Sequence edits to a minibinder against a plant CNH domain-containing protein

The target is a CNH domain-containing protein from Mesangiospermae.

Target sequence: MVHSAYDSFELLTDSPSKIESIESYGSKILLGCSDGSLRIYAPSQPPPLSQPDELRKEPYALERCVSGFAKKPLISMQVVESRELLLSLSESIALHRLPNFEAVAVITKAKGAHVFCWDEERGFLCFARQKRVCIFRHEGNSFL

Starting binder sequence: MREQTFLVEVDGENLEVTVLSDNFDLDDAEAIRRLGRLLFDIIEEDVRRHGKPPVRMRVTVRGGELFVEAEFA

Computed backbone of the complex, before any changes:
Amino acid sequence: MVHSAYDSFELLTDSPSKIESIESYGSKILLGCSDGSLRIYAPSQPPPLSQPDELRKEPYALERCVSGFAKKPLISMQVVESRELLLSLSESIALHRLPNFEAVAVITKAKGAHVFCWDEERGFLCFARQKRVCIFRHEGNSFL
Amino acid sequence: MREQTFLVEVDGENLEVTVLSDNFDLDDAEAIRRLGRLLFDIIEEDVRRHGKPPVRMRVTVRGGELFVEAEFA
Repeated sequence: MVHSAYDSFELLTDSPSKIESIESYGSKILLGCSDGSLRIYAPSQPPPLSQPDELRKEPYALERCVSGFAKKPLISMQVVESRELLLSLSESIALHRLPNFEAVAVITKAKGAHVFCWDEERGFLCFARQKRVCIFRHEGNSFL
Repeated sequence: MREQTFLVEVDGENLEVTVLSDNFDLDDAEAIRRLGRLLFDIIEEDVRRHGKPPVRMRVTVRGGELFVEAEFA
């Protein structure tokens, strides 16, 4: 029997695109792919409380694939649970409303960024591009 | 100890930041998040006390602690 969190990632049988980023959302795992697709995996068949699960084979199954989620590779992602948002970095930073992954906004100032992070405690977004760092607290509608 | 100087834009205000640390990396999301927290804390305090934000900062990291020197216009 194979038990894993990260290490079992390569046991997924239907990963046709290179995986660039991983994020968790509740019990689900989100994979950002090099073709710009988002793949959403959910726990497969939760075991009954009274049943031993010594022979579990596949802890996760593909629930949904959103092809065309981005035009470029999804190089990083962050779920902001307090706001029910997914932030994703591809060509720029895009915001999607959870749980349905509905597009909300694109942060055009972040175009070309190679790294970003949302700080939950202070409520700011930071990203870096070359040797420049931009740090923004909420600006009305831009960061919701 | 390494010294790195870069431009930081905080809510539209530009400042020059110099970090003296062996392990600070602009490609690391956690590093820029920690920088953001530090800068917001300092700017809020400096605006409260001096009525203006700093224009330059030197940040030294020693033993996991941060030491900051700020310069004002």

All structures and binding outcomes described here were predicted by computer, and none was measured experimentally.

The first trial changed the binder's Asp27 to Glu and Arg37 to Asn. Asp27, in a loop, hydrogen-bonded to target His114. Arg37, on the first helix, lay against target Phe124 and formed salt bridges with Asp119 and Glu121, but was also near the target's positively charged Arg122. The predicted effect was positive, and the pair entered the baseline. Glu27 touched His114 without the hydrogen bond, while Asn37 stayed against Phe124 and hydrogen-bonded to Asp119 and Arg122. Relief of the repulsion between arginines may have outweighed the lost salt bridges, though neither edit was tried alone.

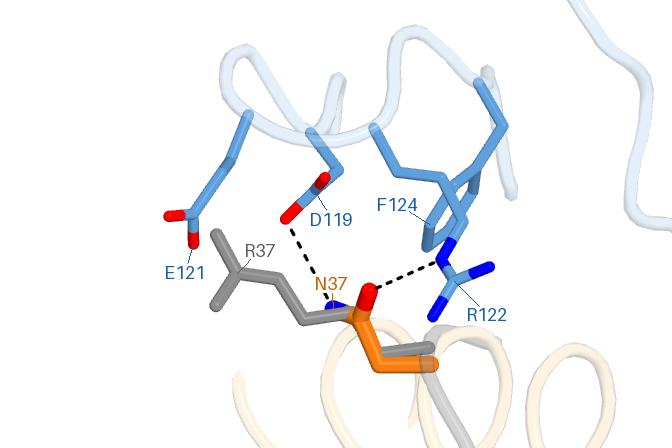
Arg37 to Asn near target Asp119, Glu121, Arg122 and Phe124, with the old side chain gray, the new one orange and target residues blue. Only one of the repeated predictions is pictured each time, with dashes for its possible hydrogen bonds; a bond that most other predictions lack is treated as absent in the text.

Trial 2 changed Ile32 to Val on the same helix, where isoleucine rested against target Cys126 and Phe127. This was predicted to impair binding, so Ile32 stayed. Valine reached only Cys126, and binder Asn14 lost a hydrogen bond to target Arg132. One carbon shorter, valine probably filled this nonpolar patch less well.

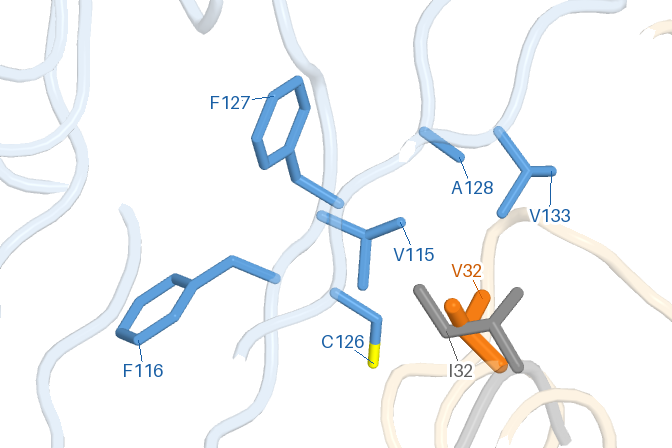
Ile32 to Val, with target Val115, Cys126 and Phe127.

Trial 3 changed the helix residue Phe40 to Asp. Its ring had contacted target Arg122, Phe124, Ile135 and Arg137. The edit was predicted to destabilize the complex and was dropped. Aspartate formed salt bridges with both arginines but lost Ile135, and binder Glu44 lost its own bridge to Arg122. The new charge pairs apparently could not repay the loss of hydrophobic cover.

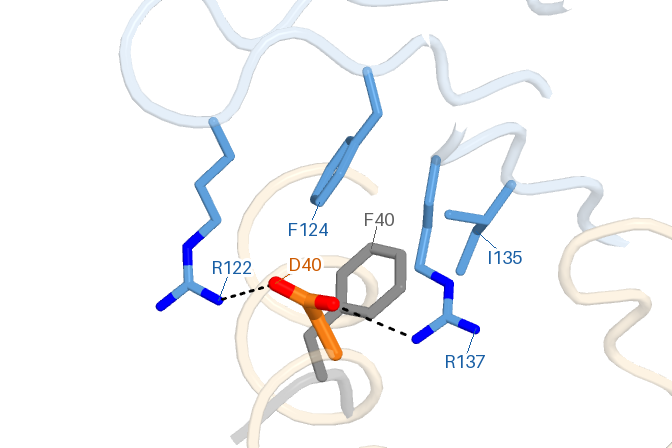
Phe40 to Asp, with target Arg122, Phe124, Ile135 and Arg137.

Trial 4 combined Ile32 to Phe with Asp41 to Tyr, both on the helix. Ile32 touched target Cys126 and Phe127, and Asp41 formed a salt bridge with target Arg122. The predicted effect was strongly negative, and the baseline stood. The binder could no longer be placed reliably, so no new contacts could be read. Crowding by a ring at 32, loss of the charge at 41, or both could have been responsible.

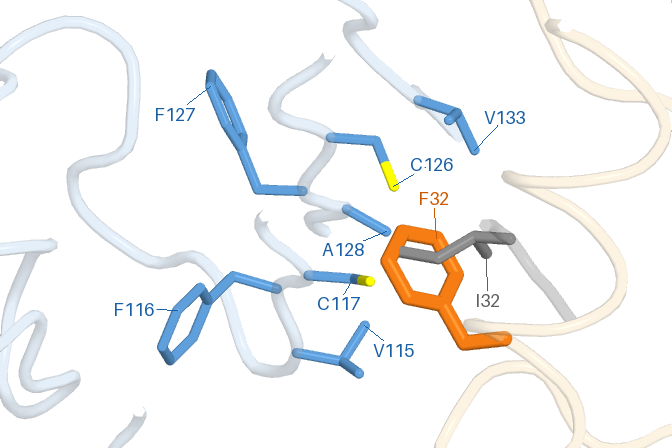
Ile32 to Phe, with target Val115, Cys117, Cys126 and Phe127.

Trial 5 changed Ile32 to Leu and Phe40 to Leu. The former sat on target Cys126 and Phe127, the latter among target Arg122, Phe124, Ile135 and Arg137. Together the edits were predicted to stabilize the complex, and both were carried forward. Leu40 kept the ring's partners, while Leu32 added target Val115, Phe116 and Cys117, although binder Phe6, Val8 and Asn14 lost contacts. Leucine branches farther from the backbone than isoleucine, which may suit both the helix and this patch, but the gain belonged to the pair.

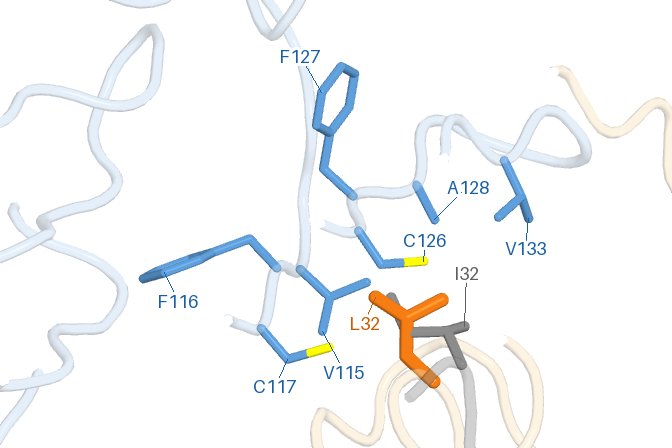
Ile32 to Leu, with target Val115, Phe116, Cys117, Cys126 and Phe127.

Trial 6 changed Glu44 to Asp, shortening a helix residue that formed salt bridges with target Arg122 and Arg137. Predicted binding was essentially unchanged, and Glu44 was retained. Aspartate made the same bridges, probably because the long, flexible arginines could meet either acid.

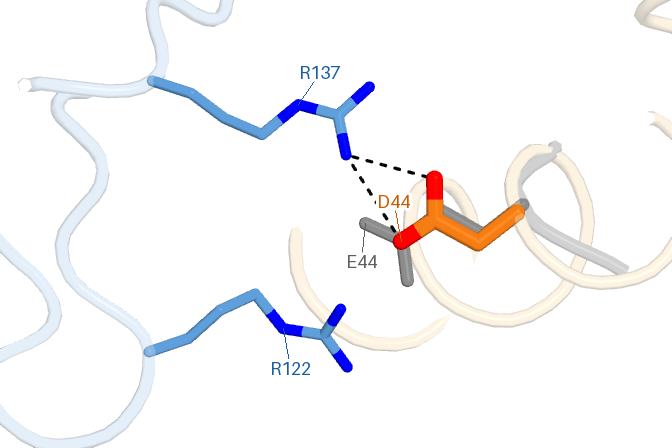
Glu44 to Asp, with target Arg122 and Arg137.

Trial 7 changed Leu7 to Ser and Asp11 to Glu. Leu7, on the first strand, made backbone hydrogen bonds with target Lys131 and Val133 and leaned on Arg132. Asp11, in the following loop, bonded to the backbones of target Ile135 and Arg137 and formed a salt bridge with the latter. The predicted effect was neutral, and neither edit was adopted. Ser7 kept the backbone bonds and hydrogen-bonded to Arg132. Glu11 kept the Ile135 bond and the salt bridge and touched target Phe136, but lost the bond to the Arg137 backbone. Small gains and losses may have cancelled.

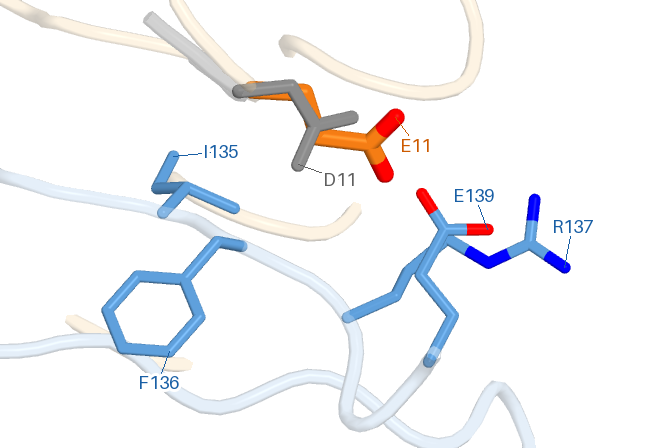
Asp11 to Glu, with target Ile135, Phe136 and Arg137.

Trial 8 changed Gly36 to Ala, at a helix position that only grazed target Phe124 and Ile135. This edit was predicted to improve binding and joined the baseline. The added methyl group nestled against target Phe124, Cys126 and Ile135. It likely filled a small hydrophobic gap, and alanine also favors a helix more than glycine does.

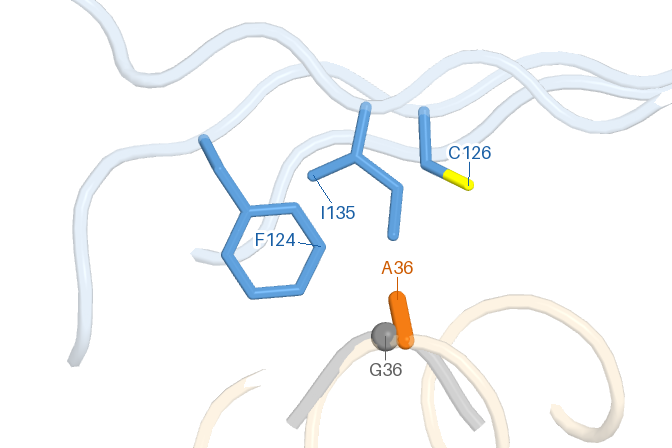
Gly36 to Ala, with target Phe124, Cys126 and Ile135.

Trial 9 paired Asp11 to Glu with Glu27 to Asp. Asp11 held target Ile135 and Arg137, while Glu27 had no lasting target contact in this baseline. The pair was predicted to impair binding and was set aside. Asp27 regained its hydrogen bond to target His114, but Glu11 again missed the Arg137 backbone. That loss may have mattered, although the same edit at 11 had been tolerated alongside Ser7, so the cause remained uncertain.

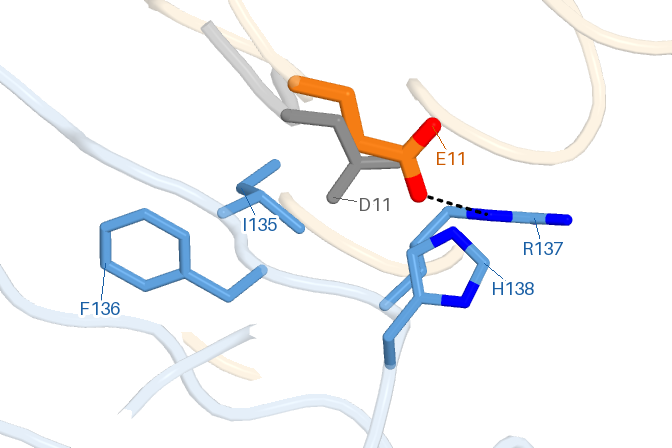
Asp11 to Glu, with target Ile135, Phe136, Arg137 and His138.

Trial 10 changed Leu7 to Phe and Leu26 to Phe. Leu7 paired through its backbone with target Lys131 and Val133, and the loop residue Leu26 brushed target His114, Ala128 and Val133. The predicted effect was negative, so both leucines remained. Phe7 made the same backbone bonds, and Phe26 only skimmed target His114 and Val115. Neither ring gained a firm contact, but the contacts did not explain the decline.

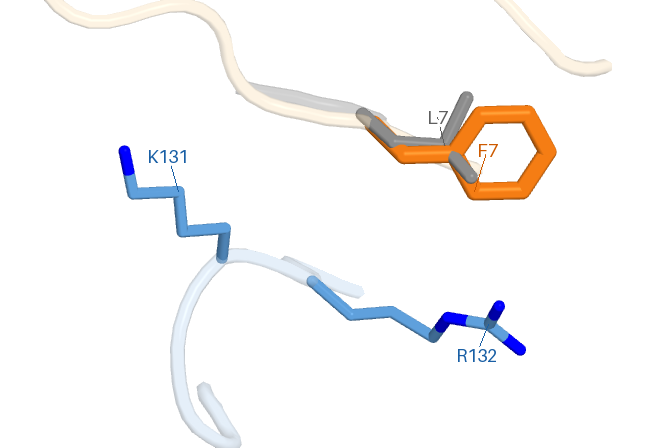
Leu7 to Phe, with target Lys131 and Arg132.

Trial 11 changed Asp11 to Ala, removing the carboxylate from a residue that bonded to target Ile135 and Arg137. The edit was predicted to destabilize the complex, and Asp11 was kept. Alanine lost the salt bridge and hydrogen bonds, even the backbone bond to Ile135, which it now scarcely reached. The acid probably pinned this end of the strand to the target.

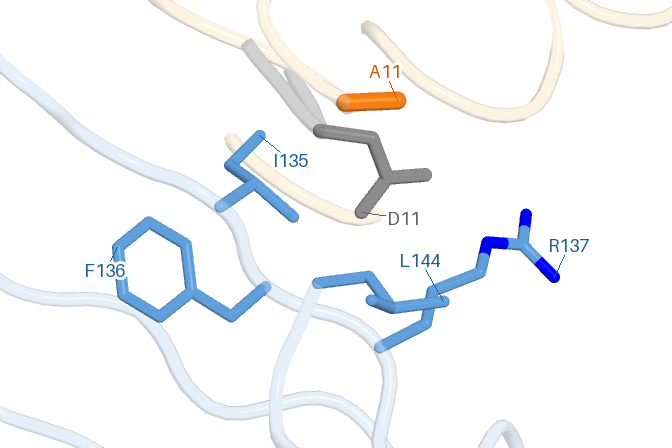
Asp11 to Ala, with target Ile135, Phe136 and Arg137.

Trial 12 changed Arg33 to Tyr and Asp41 to Gly on the helix. Arg33 lay along target Cys117 and formed a salt bridge with Asp119, while Asp41 formed one with target Arg122. These edits were predicted to impair binding and were discarded. Tyr33 touched target Cys117, Asp119 and Phe124, and Gly41 had little contact with Arg122. Both bridges were gone, as were the links from binder Asn37 to target Asp119 and from binder Glu44 to target Arg137. A weakened polar network was a likely cause, perhaps compounded by glycine loosening the helix.

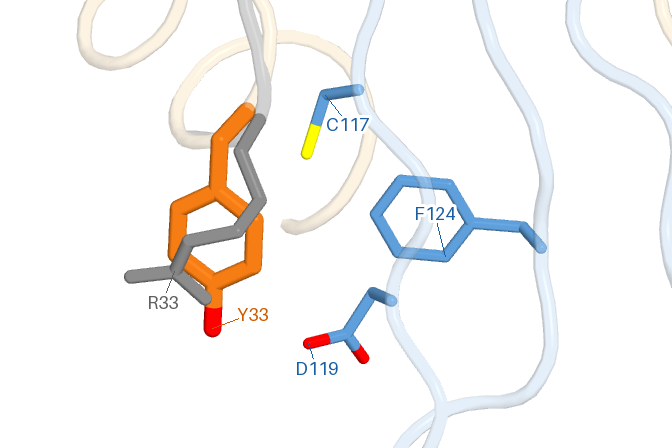
Arg33 to Tyr, with target Cys117, Asp119 and Phe124.

Trial 13 changed Asn14 to Ser and Leu40 to Met. Asn14, on the second strand, had no persistent target contact by then, whereas Leu40 touched target Arg122, Phe124, Ile135 and Arg137. The predicted effect was negative, leaving the baseline as it was. Ser14 found no partner, and Met40 lost Phe124. Unbranched methionine may have covered the patch less well, though a cost from Ser14 could not be excluded.

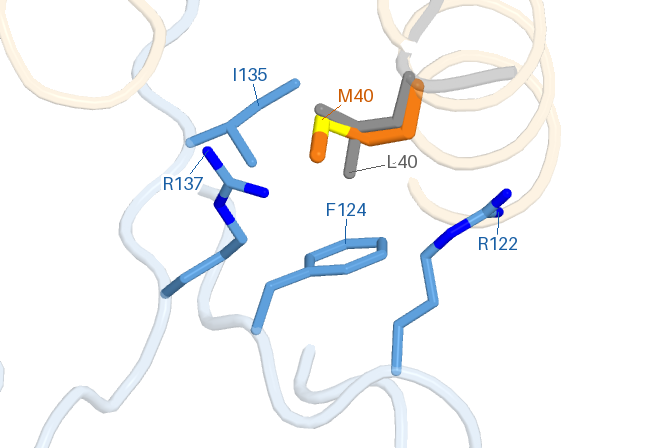
Leu40 to Met, with target Arg122, Phe124, Ile135 and Arg137.

Trial 14 changed Thr60 to Val on the third strand, where threonine made no regular contact with the target. The edit was predicted to stabilize the complex and became part of the baseline. Valine made no such contact either, so the interface offered no explanation. Replacing a hydroxyl with a methyl group may have steadied the binder's own fold.

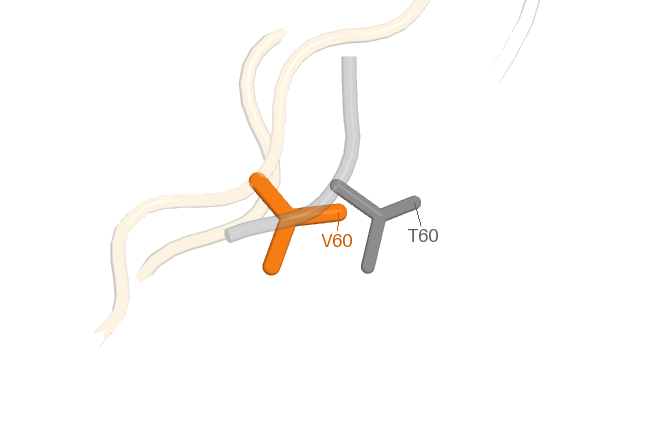
Thr60 to Val, with no target residue close enough to be drawn.

Trial 15 changed Leu26 to Asn and Ala29 to Lys. Leu26 made a backbone hydrogen bond with target His114, and Ala29, on the helix, lightly touched target Val115, Phe116 and Cys117. The pair was predicted to impair binding and was not kept. Asn26 preserved the bond, while Lys29 lay against Phe116 and Cys117 and hydrogen-bonded to target Ser76. The added contacts did not account for the result, though partly burying a charge or losing leucine's hydrophobic bulk could have been costly.

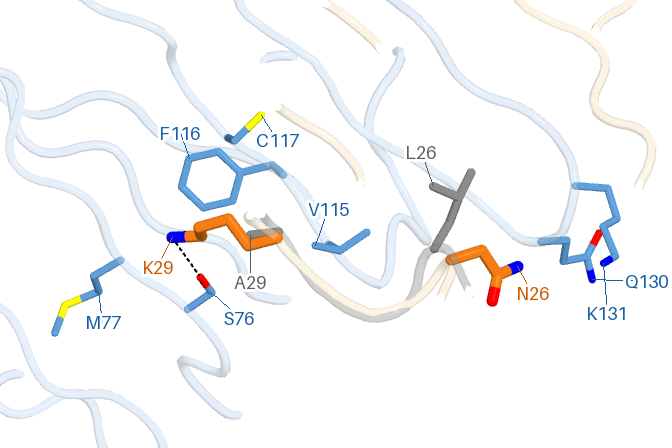
Ala29 to Lys and Leu26 to Asn, with target Ser76, Val115, Phe116 and Cys117.

Trial 16 changed Leu7 to Arg, at the strand position whose backbone bonded to target Lys131 and Val133. The edit was predicted to leave binding about the same, and Leu7 stayed. Arginine kept those bonds and added nothing, suggesting that this position worked mainly through its backbone.

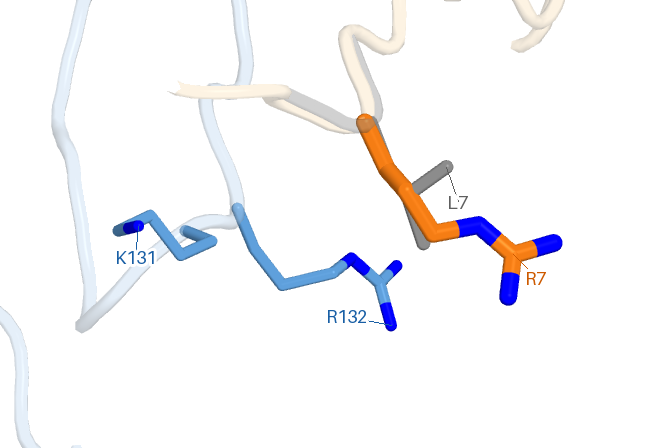
Leu7 to Arg, with target Lys131 and Arg132.

The best design was the baseline reached in trial 14, carrying Asp27 to Glu, Ile32 to Leu, Gly36 to Ala, Arg37 to Asn, Phe40 to Leu and Thr60 to Val. It was predicted to bind far better than the starting design, with a confidently modelled interface.

Final binder sequence: MREQTFLVEVDGENLEVTVLSDNFDLEDAEALRRLANLLLDIIEEDVRRHGKPPVRMRVVVRGGELFVEAEFA

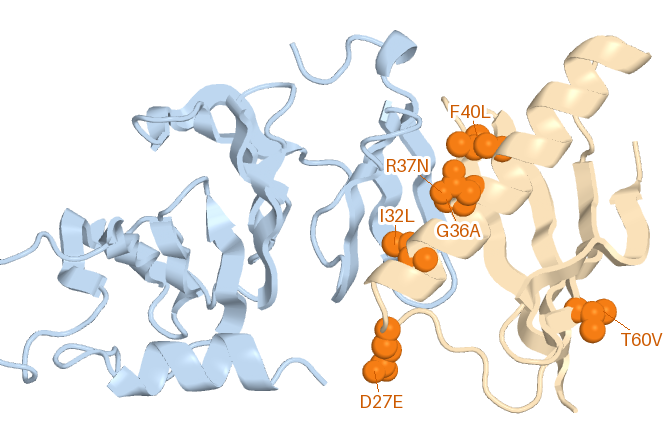
The whole final complex, with the target pale blue, the binder pale orange and side chains that differ from the start as orange spheres.

Against this target, the predictions favor a binder strand that pairs with the backbone of target Lys131, Val133 and Ile135. In the best design, binder Val8 and Val10 covered target Val133 and Ile135, and binder Glu9 formed a salt bridge with target Lys109. Binder position 7 tolerated varied side chains, while position 11 did best with an acid, most dependably Asp, facing target Arg137.

On the binder's helix, the predictions favor closely fitting aliphatic side chains: Leu32 over target Val115 to Cys117, Cys126 and Phe127, and Ala36 and Leu40 over target Phe124 and Ile135. Around them, they favor complementary polar groups, with binder Arg33 facing target Asp119, neutral Asn37 between target Asp119 and Arg122, and acids at binder positions 41 and 44 facing the target's arginines. Away from the interface, they prefer Val at binder position 60.

The predictions argue against shortening binder residue 32, leaving glycine at 36, putting an acid at 40 or removing the one at 11. With less certainty, since these edits came in pairs, they also disfavor aromatic rings at binder positions 26 and 32, lysine at 29, methionine at 40 and the loss of charge at 33 and 41.